Q: The target is Sigma 54 modulation protein/ribosomal protein S30EA from Micromonosporaceae. The two chains are:

Target: MSAVANPATVEDCLRVGAGFTQGDRNWIAEQFATLDARLAAFHADTTELEVSVKDRAARGQKVTLECWIAGRQKVVTTSLEDDLHAALNDVRDDLRRKLNDAKTKQEPRHNRHLRDNSLPEETELPEALQD

Starting binder: SLYAYRRYFAEGATVYEVTYPPEFVRQMLNQTPEDEERIFAMARRKLEKEGLPLRIVLVMRLEAPLSEEEAERIRRLKEEGARRAGVEVEVIIQ

Here is the predicted structure of the unmutated complex.
Amino acid sequence: MSAVANPATVEDCLRVGAGFTQGDRNWIAEQFATLDARLAAFHADTTELEVSVKDRAARGQKVTLECWIAGRQKVVTTSLEDDLHAALNDVRDDLRRKLNDAKTKQEPRHNRHLRDNSLPEETELPEALQD
Amino acid sequence: SLYAYRRYFAEGATVYEVTYPPEFVRQMLNQTPEDEERIFAMARRKLEKEGLPLRIVLVMRLEAPLSEEEAERIRRLKEEGARRAGVEVEVIIQ
């Protein structure tokens, strides 16, 4: 019997680490769901996200989001925002940008007239699937 | 996608057949045994959750020109990472 690889999603690939509990997983996964468009280029079988926090709700709070994809170097983002929700948004947005930047890193002079490499208004799914 | 991928089951093993484009091969050469251990630990957890065979056969097609030394380094990294994670692996580089 053969297995079929599934595209990576936050729902399938998110693991909560130190500082969070399993009760936190679902709401964090919902907050991270916009990463799905970038993760779809990878296979769920070989992809994991891990989010952790040091000193939660205290001075020195630091949120870390790690993205592990077999065959690639890990991608790590962090945020020192005091507000936990804001810190999670920061690491999510930074990871999305870093995954996107790996795709387009060599391009672009200052893309003046041409298309910006901003992500919010672009058709990202086709671009995310590009080799 | 950034790389081609198949997973299937044969003879009591989970087989991963992966074609790695050159940029992935370069990144792989920079990984540490600790990184590979983490990756194999992840794979083991996912296989355990699905009730799938825990013995792994990793078939790798590397789309970059590699010396014998570099290919052997990749093999050793995979084998050491799997050993540290308690995962039985057979690495086949094509």

Everything said here about structure or binding is a model's output; none of it was measured in a laboratory.

Round one takes the starting design as the reference and makes I39V, R45E and K46F, all on binder helix 2. I39 rests against the target's W68 and A70. R45 forms a salt bridge with the target's E48, though it also lies near the like-charged R15. K46 hydrogen-bonds to the backbone of the target's A44 and T47 and touches D45. Where is this variant predicted to stand relative to the reference?

A: Far behind it. The model settles on no reliable binding pose, so there are no new contacts to read. R45E probably hurts by setting an acid against the target's E48, but the three substitutions can't be separated. The reference stays.

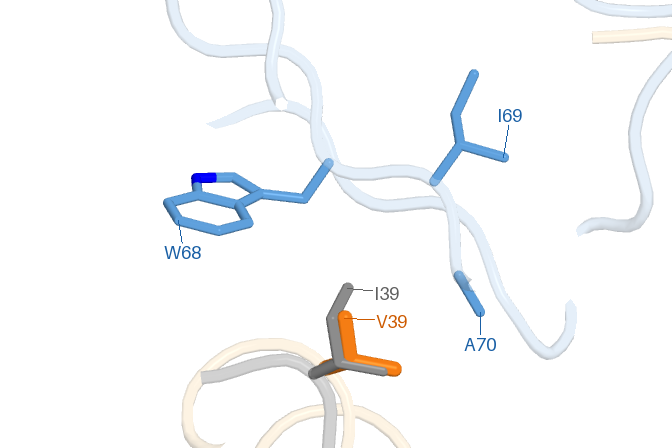
Close-up of I39V, with the target's W68, I69 and A70 in blue, the old side chain in gray and the new one in orange. Here and below, any dashes link polar atoms that lie close in one sampled model; some don't hold up in repeat predictions, and the text doesn't count them.

Q: Round two: L2P, Y8R and M42R. L2, in the N-terminal loop, sits against the target's F42. Y8, on strand 1, has no steady target contact. M42, on helix 2, covers the target's T46, T47 and E48. Does this variant show enhanced predicted affinity?

A: No, it is strongly diminished, again without a trustworthy pose. One likely cost is trading the nonpolar M42 for a charged side chain, though the trio hides each share. The reference is unchanged.

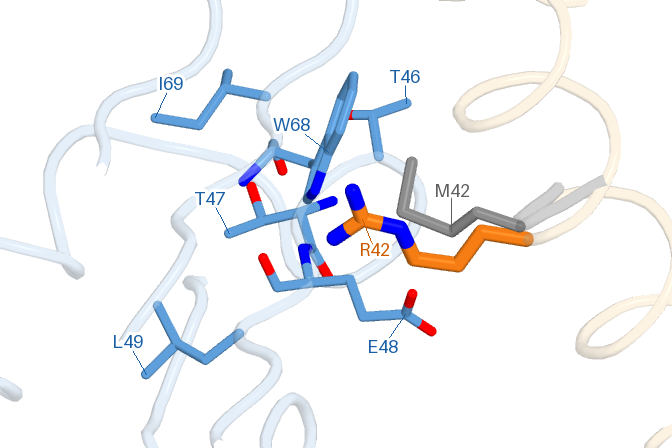
Close-up of M42R, with the target's T46, T47, E48, L49, W68 and I69.

Q: Round three: Y5H, Y16R and R45E. Y5, on strand 1, lies against the target's H43 and D45 and hydrogen-bonds to D45. Y16, on strand 2, only grazes the target's D45 and T46. R45 has the E48 salt bridge. What's the predicted binding outcome?

A: A large reduction, with the binder's placement left unresolved. R45E again brings an acid towards the target's E48, a plausible penalty, but Y5H and Y16R may matter as much. The reference holds.

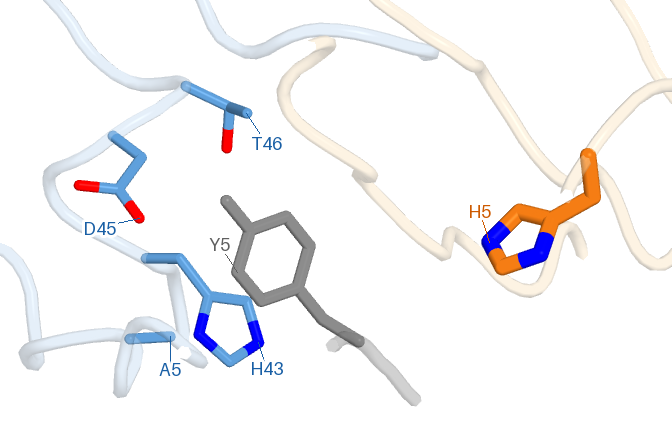
Close-up of Y5H, with the target's A5, H43, D45 and T46.

Q: Round four: Y3R, Y5F and Y20D. Y3, in the N-terminal loop, touches the target's H43 and hydrogen-bonds to T46. Y5 has the D45 hydrogen bond. Y20, on strand 2, skims the target's G71. Is this predicted to be an improvement?

A: No, it's a big step backward, and no dependable interface emerges. Y5F removes the hydroxyl, so that side chain can no longer hydrogen-bond to the target's D45; this may contribute, alongside the other two. The reference stays.

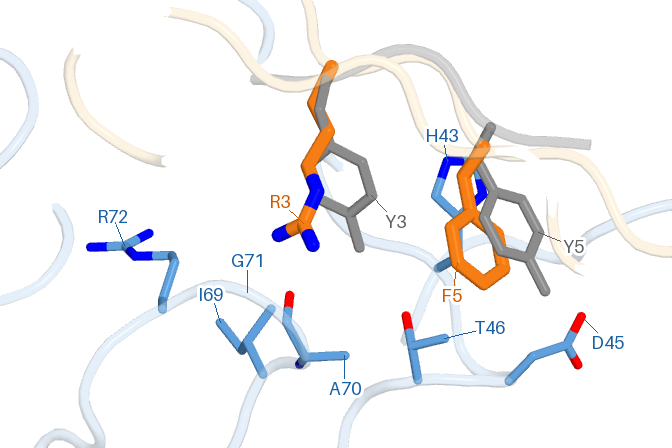
Close-up of Y3R and Y5F, with the target's H43, D45, T46, I69, A70, G71 and R72.

Q: Round five: S1N, Y16R and Q27V. S1 brushes the target's A41, and Y16 grazes D45 and T46. Q27, on helix 1, lies against the target's R72 and hydrogen-bonds to the backbone of Q73. Which direction does predicted binding move?

A: Sharply downward, with no pose worth reading. Valine's nonpolar side chain can't replace Q27's hydrogen bond, which is a reasonable suspicion rather than an isolated effect. The reference is kept.

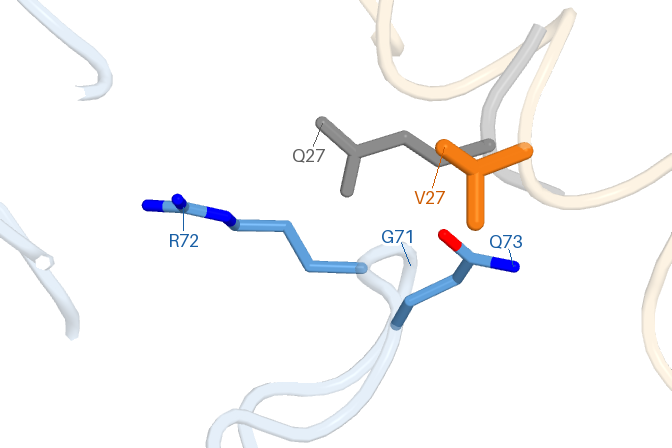
Close-up of Q27V, with the target's G71, R72 and Q73.

Q: Round six: L2S, F9V and Q27Y. L2 sits against the target's F42, F9 on strand 1 has no steady target contact, and Q27 has its R72 and Q73 contacts. Where does this variant stand in the predictions?

A: Well behind the reference, which remains in place. The model can't place the binder with confidence. Tyrosine is much bulkier than glutamine and may crowd position 27, while L2S gives up nonpolar surface; the round doesn't say which matters.

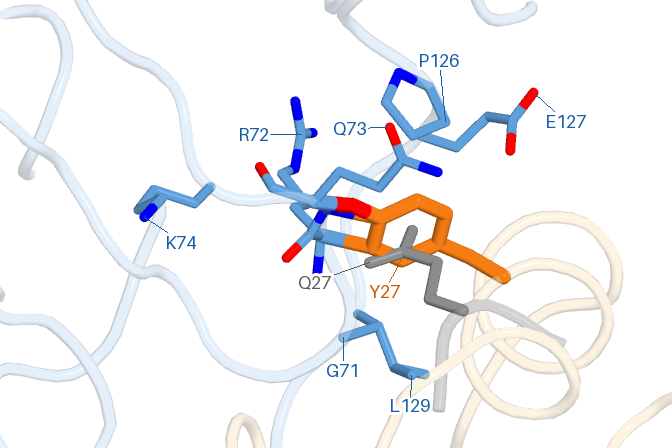
Close-up of Q27Y, with the target's G71, R72, Q73, K74, P126, E127 and L129.

Q: Round seven: S1G, Q27S and R45K. S1 brushes the target's A41, Q27 reaches R72 and the Q73 backbone, and R45 pairs with E48. R45K keeps the positive charge. Is predicted affinity enhanced?

A: No, it is much diminished, and the pose is unreliable. Serine is shorter than glutamine and may fall short of the target's Q73, but R45K and S1G changed too. The reference stands.

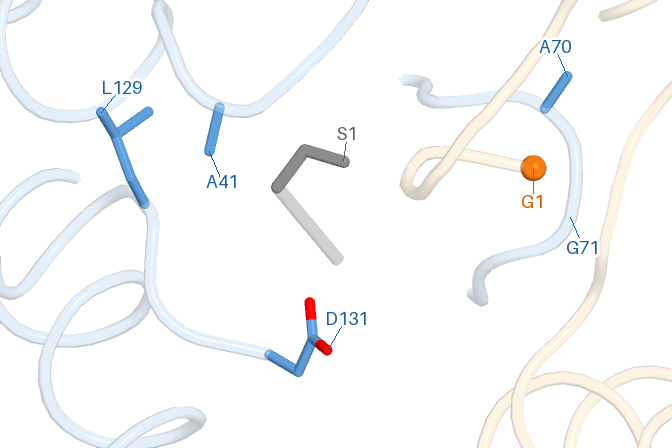
Close-up of S1G, with the target's A41, A70, G71, L129 and D131.

Q: Round eight is a single substitution, I39V. I39 rests against the target's W68 and A70. What's the predicted outcome?

A: A clear reduction, so I39 stays. This time there is a pose, somewhat shifted. V39 still meets the target's A70 but loses W68, and the binder's D35 loses W68 as well. Valine is smaller than isoleucine, which probably leaves W68 less well covered.

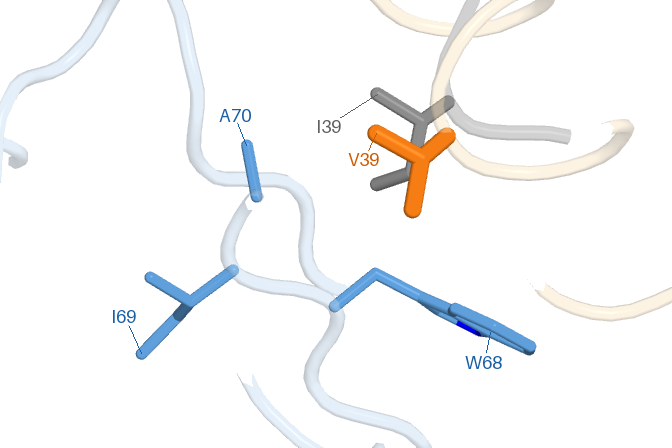
Close-up of I39V in its own round, with the target's W68, I69 and A70.

Q: Round nine: L2N, D35N and I39D. L2 sits against the target's F42, D35 on helix 2 against W68, and I39 against W68 and A70. Is this an improvement in the predictions?

A: No, it's a clear step backward, and the reference is retained. The pose shifts. N2 gains a hydrogen bond to the target's R72, but N35 has no steady contact and D39 keeps only A70. Elsewhere, the binder's Y3 loses H43 and T46, and Q27 loses R72. A charged D39 is likely a poor match for nonpolar W68, though the effects are shared.

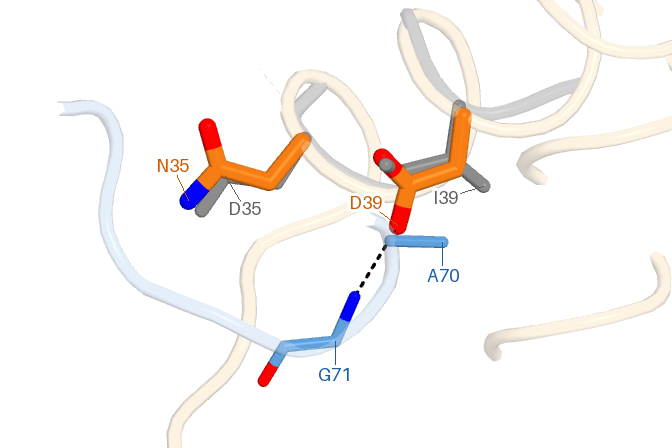
Close-up of D35N and I39D, with the target's A70 and G71.

Q: Round ten: Y5S, R7V and D35F. Y5 contacts the target's H43 and D45, R7 on strand 1 forms a salt bridge with D45, and D35 lies against W68. Which way does predicted binding go?

A: Steeply downward, with no stable arrangement. R7V removes the positive charge facing the target's D45, a probable loss that can't be weighed apart from the other two. The reference is unchanged.

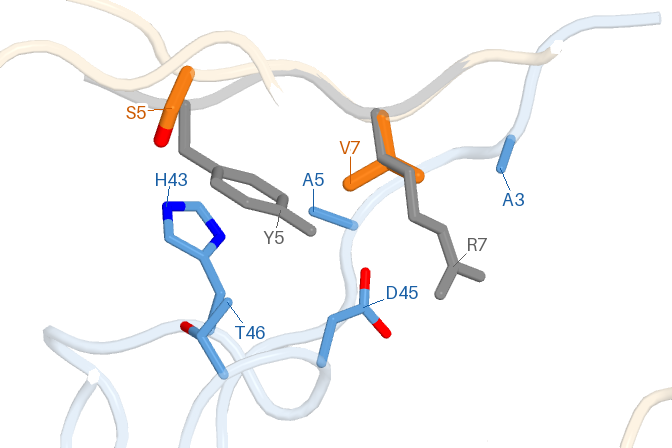
Close-up of Y5S and R7V, with the target's A3, A5, H43, D45 and T46.

Q: Round eleven is M60I alone. M60 is on strand 3 and has no steady target contact. Where does it stand in the predictions?

A: Ahead of the reference, so M60I is carried forward. I60 doesn't touch the target either. The pose shifts, and the binder's Y20 now rests against the target's G71. Any benefit is presumably indirect; the contacts don't show how it arises.

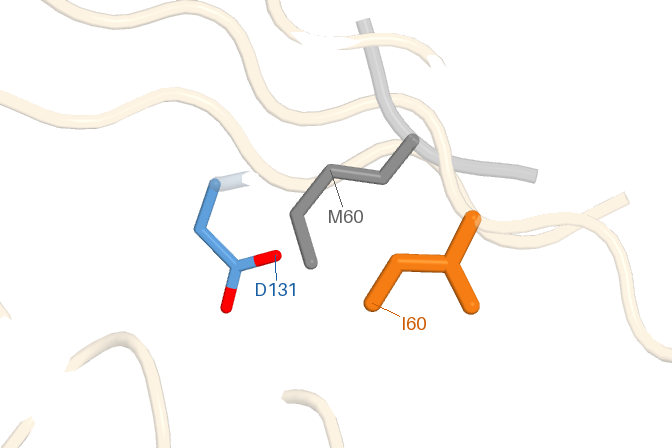
Close-up of M60I, with the target's D131.

Q: Round twelve adds S1T, E17Q and K78R to the new reference. In it, S1, E17 on strand 2 and K78 on helix 3 all lack steady target contacts. Is predicted affinity enhanced?

A: No, it is greatly diminished, and the pose can't be trusted. Nothing in the old contacts explains so large a drop. The M60I design remains the reference.

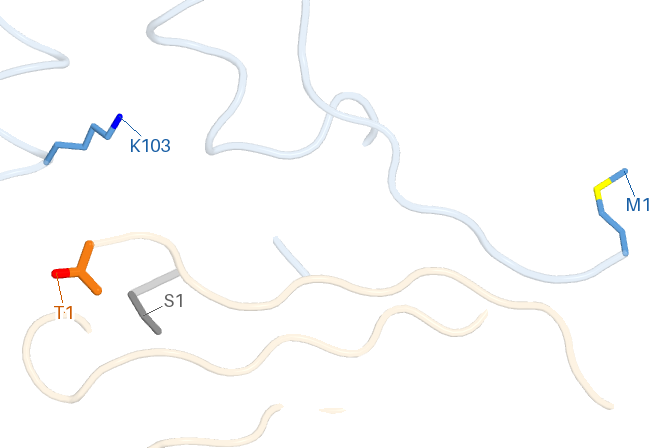
Close-up of S1T, with the target's M1 and K103.

Q: Round thirteen: F9V, N30Q and I74L. N30, on helix 1, just reaches the target's Q73; F9 on strand 1 and I74 on helix 3 have no steady contact. What's the predicted outcome?

A: An improvement, and all three are carried forward. The pose shifts, yet Q30 still only skims the target's Q73, and V9 and L74 stay clear of the target. The contacts don't account for the gain or say which substitution supplies it.

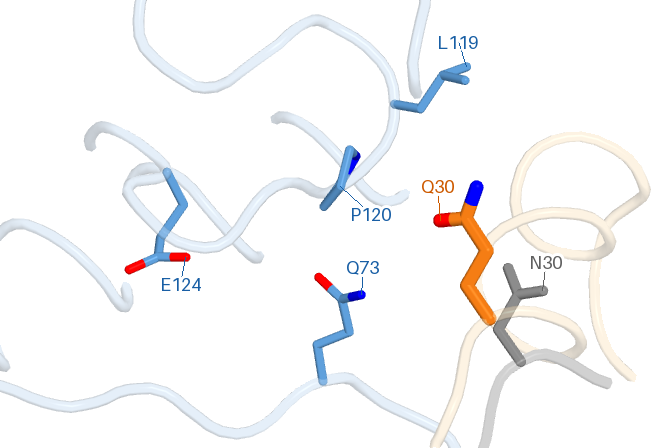
Close-up of N30Q, with the target's Q73, L119, P120 and E124.

Q: Round fourteen: L2A, Y16V and E68P. In the updated reference, L2 touches the target's F42 and K103, and Y16 touches T46. E68, on helix 3, has no steady target contact. Is this predicted to be an improvement?

A: No, it's a major step backward, with no usable pose. Y16V gives up an aromatic ring beside the target's T46, and proline usually fits poorly within a helix. Either could be to blame. The reference stays.

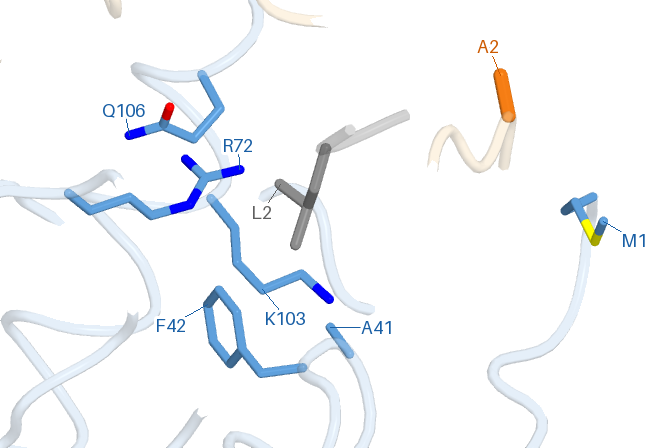
Close-up of L2A, with the target's M1, A41, F42, R72, K103 and Q106.

Q: Round fifteen tries L2A again, now with V18I on strand 2 and L62F on strand 3. L2 still touches the target's F42 and K103; V18 and L62 have no steady target contact. Which direction does predicted binding move?

A: Upward, and all three are carried forward. The pose shifts: A2 forms a backbone-to-backbone hydrogen bond with the target's A41 and touches A41 and F42. The binder's Y3 hydrogen-bonds to T46 and the H43 backbone, and Y20 to the A70 backbone. Small alanine may let the loop sit closer, but V18I and L62F share the credit.

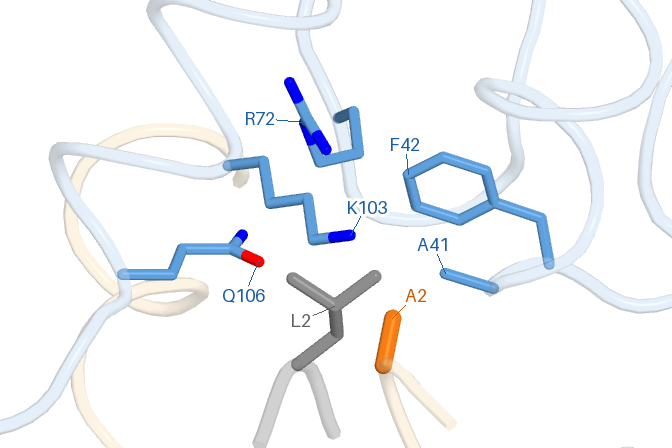
Close-up of L2A alongside V18I and L62F, with the target's A41, F42, R72, K103 and Q106.

Q: Round sixteen is D35Y alone. D35 now lies against the target's W68 and forms a salt bridge with K74. Where does the variant stand in the predictions?

A: Far behind the reference, so D35 stays. Y35 keeps W68 and gains hydrogen bonds to the backbone of the target's I69 and R72. However, the K74 salt bridge goes, as do the backbone hydrogen bonds from the binder's Y20 to A70 and Q31 to R72. Losing the negative charge opposite K74 is the likely problem.

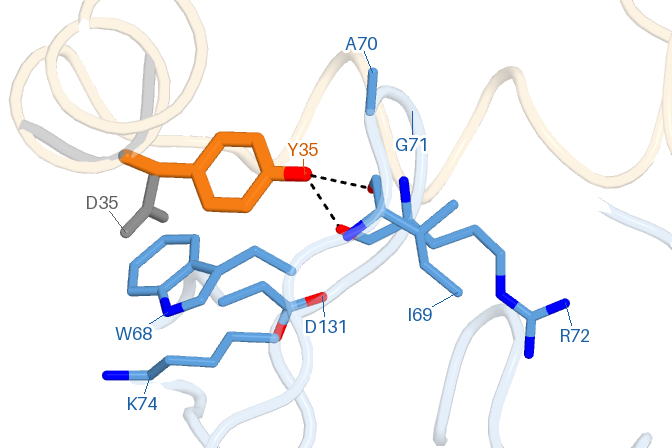
Close-up of D35Y, with the target's W68, I69, A70, G71, R72, K74 and D131.

Q: Round seventeen: Y3F, Q27Y and Q30D. Y3 touches the target's F42 and H43 and hydrogen-bonds to T46 and the H43 backbone. Q27 reaches R72 and the Q73 backbone, and Q30 touches Q73. Is predicted affinity enhanced?

A: No, it is heavily diminished; the reference remains. The pose shifts. F3 merely grazes the target's Q106, Y27 touches only Q73, and D30 has no steady contact. A2 also loses A41 and F42. Without its hydroxyl, F3 can't restore Y3's side-chain hydrogen bonds, one likely factor among three.

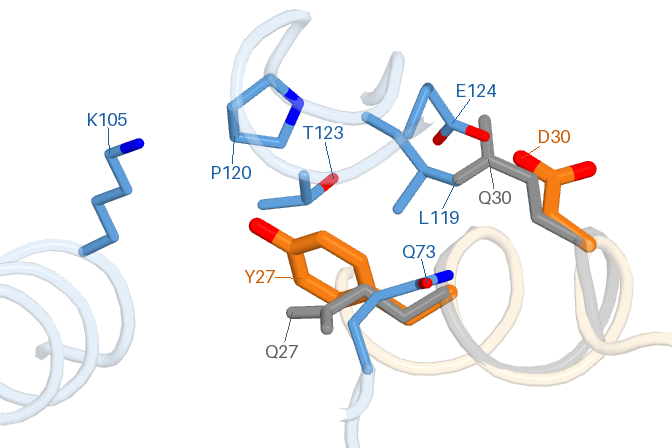
Close-up of Q27Y and Q30D, with the target's Q73, K105, L119, P120, T123 and E124.

Q: Round eighteen: E23L, R38V and M42K. E23, on helix 1, touches the target's Q106. R38, on helix 2, forms salt bridges with E48 and E50 and lies against W68. M42 covers T46, T47 and E48. What's the predicted outcome?

A: A large reduction, so none is kept. L23 still touches the target's Q106, and K42 gains a salt bridge with E48 and hydrogen bonds to the A44 and T47 backbone. But V38 has no charge to pair with E48 and E50, and A2 loses A41 and F42. The lost R38 charge probably matters, though it isn't isolated.

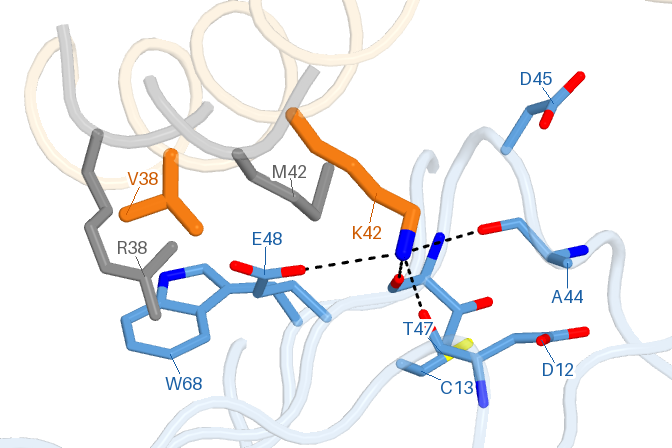
Close-up of R38V and M42K, with the target's D12, C13, A44, D45, T47, E48 and W68.

Q: Which design finishes as the overall best?

A: The one from round fifteen, carrying L2A, F9V, V18I, N30Q, M60I, L62F and I74L. It is predicted to bind far better than the starting design.

Final binder: SAYAYRRYVAEGATVYEITYPPEFVRQMLQQTPEDEERIFAMARRKLEKEGLPLRIVLVIRFEAPLSEEEAERLRRLKEEGARRAGVEVEVIIQ

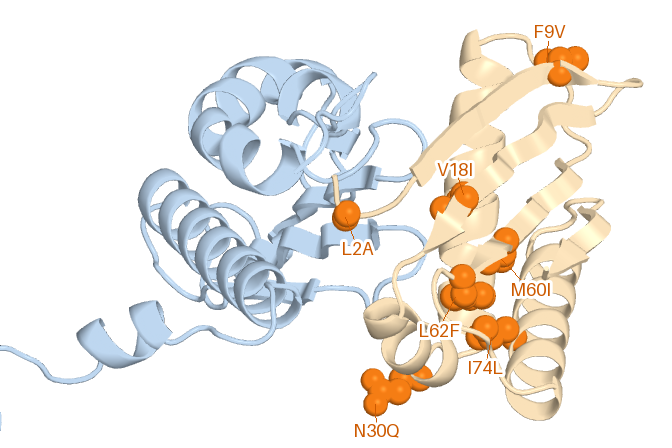
The whole final complex, with the target in pale blue, the binder in pale orange and the changed side chains as orange spheres.

Q: What does this target want from a binder?

A: On helix 2, the predictions favor arginine at 38 and 45, facing the target's acidic E48 and E50. They favor aspartate at 35, near W68 and K74, and isoleucine at 39, against W68 and A70. D35Y and I39V each lose alone, so those two lessons are the firmest. M42 and K46 also look worth keeping, though their replacements were tested only in groups.

On the N-terminal strand and the loop before it, Y3, Y5 and R7 meet the target's H43, D45 and T46 with aromatic rings, hydroxyls and a positive charge. Q27 reaches the target's R72 and Q73. Every replacement at these four positions sits in a losing group, which supports keeping them without proving each one's share. Position 2 accepts alanine in one winning group, despite a losing one.

Away from the interface, M60I helps alone, and other nonpolar swaps appear in winning groups, so residues that never touch the target still deserve attention. The predictions advise against acids facing E48, lost charges opposite D45 or K74, and a smaller or charged residue at 39.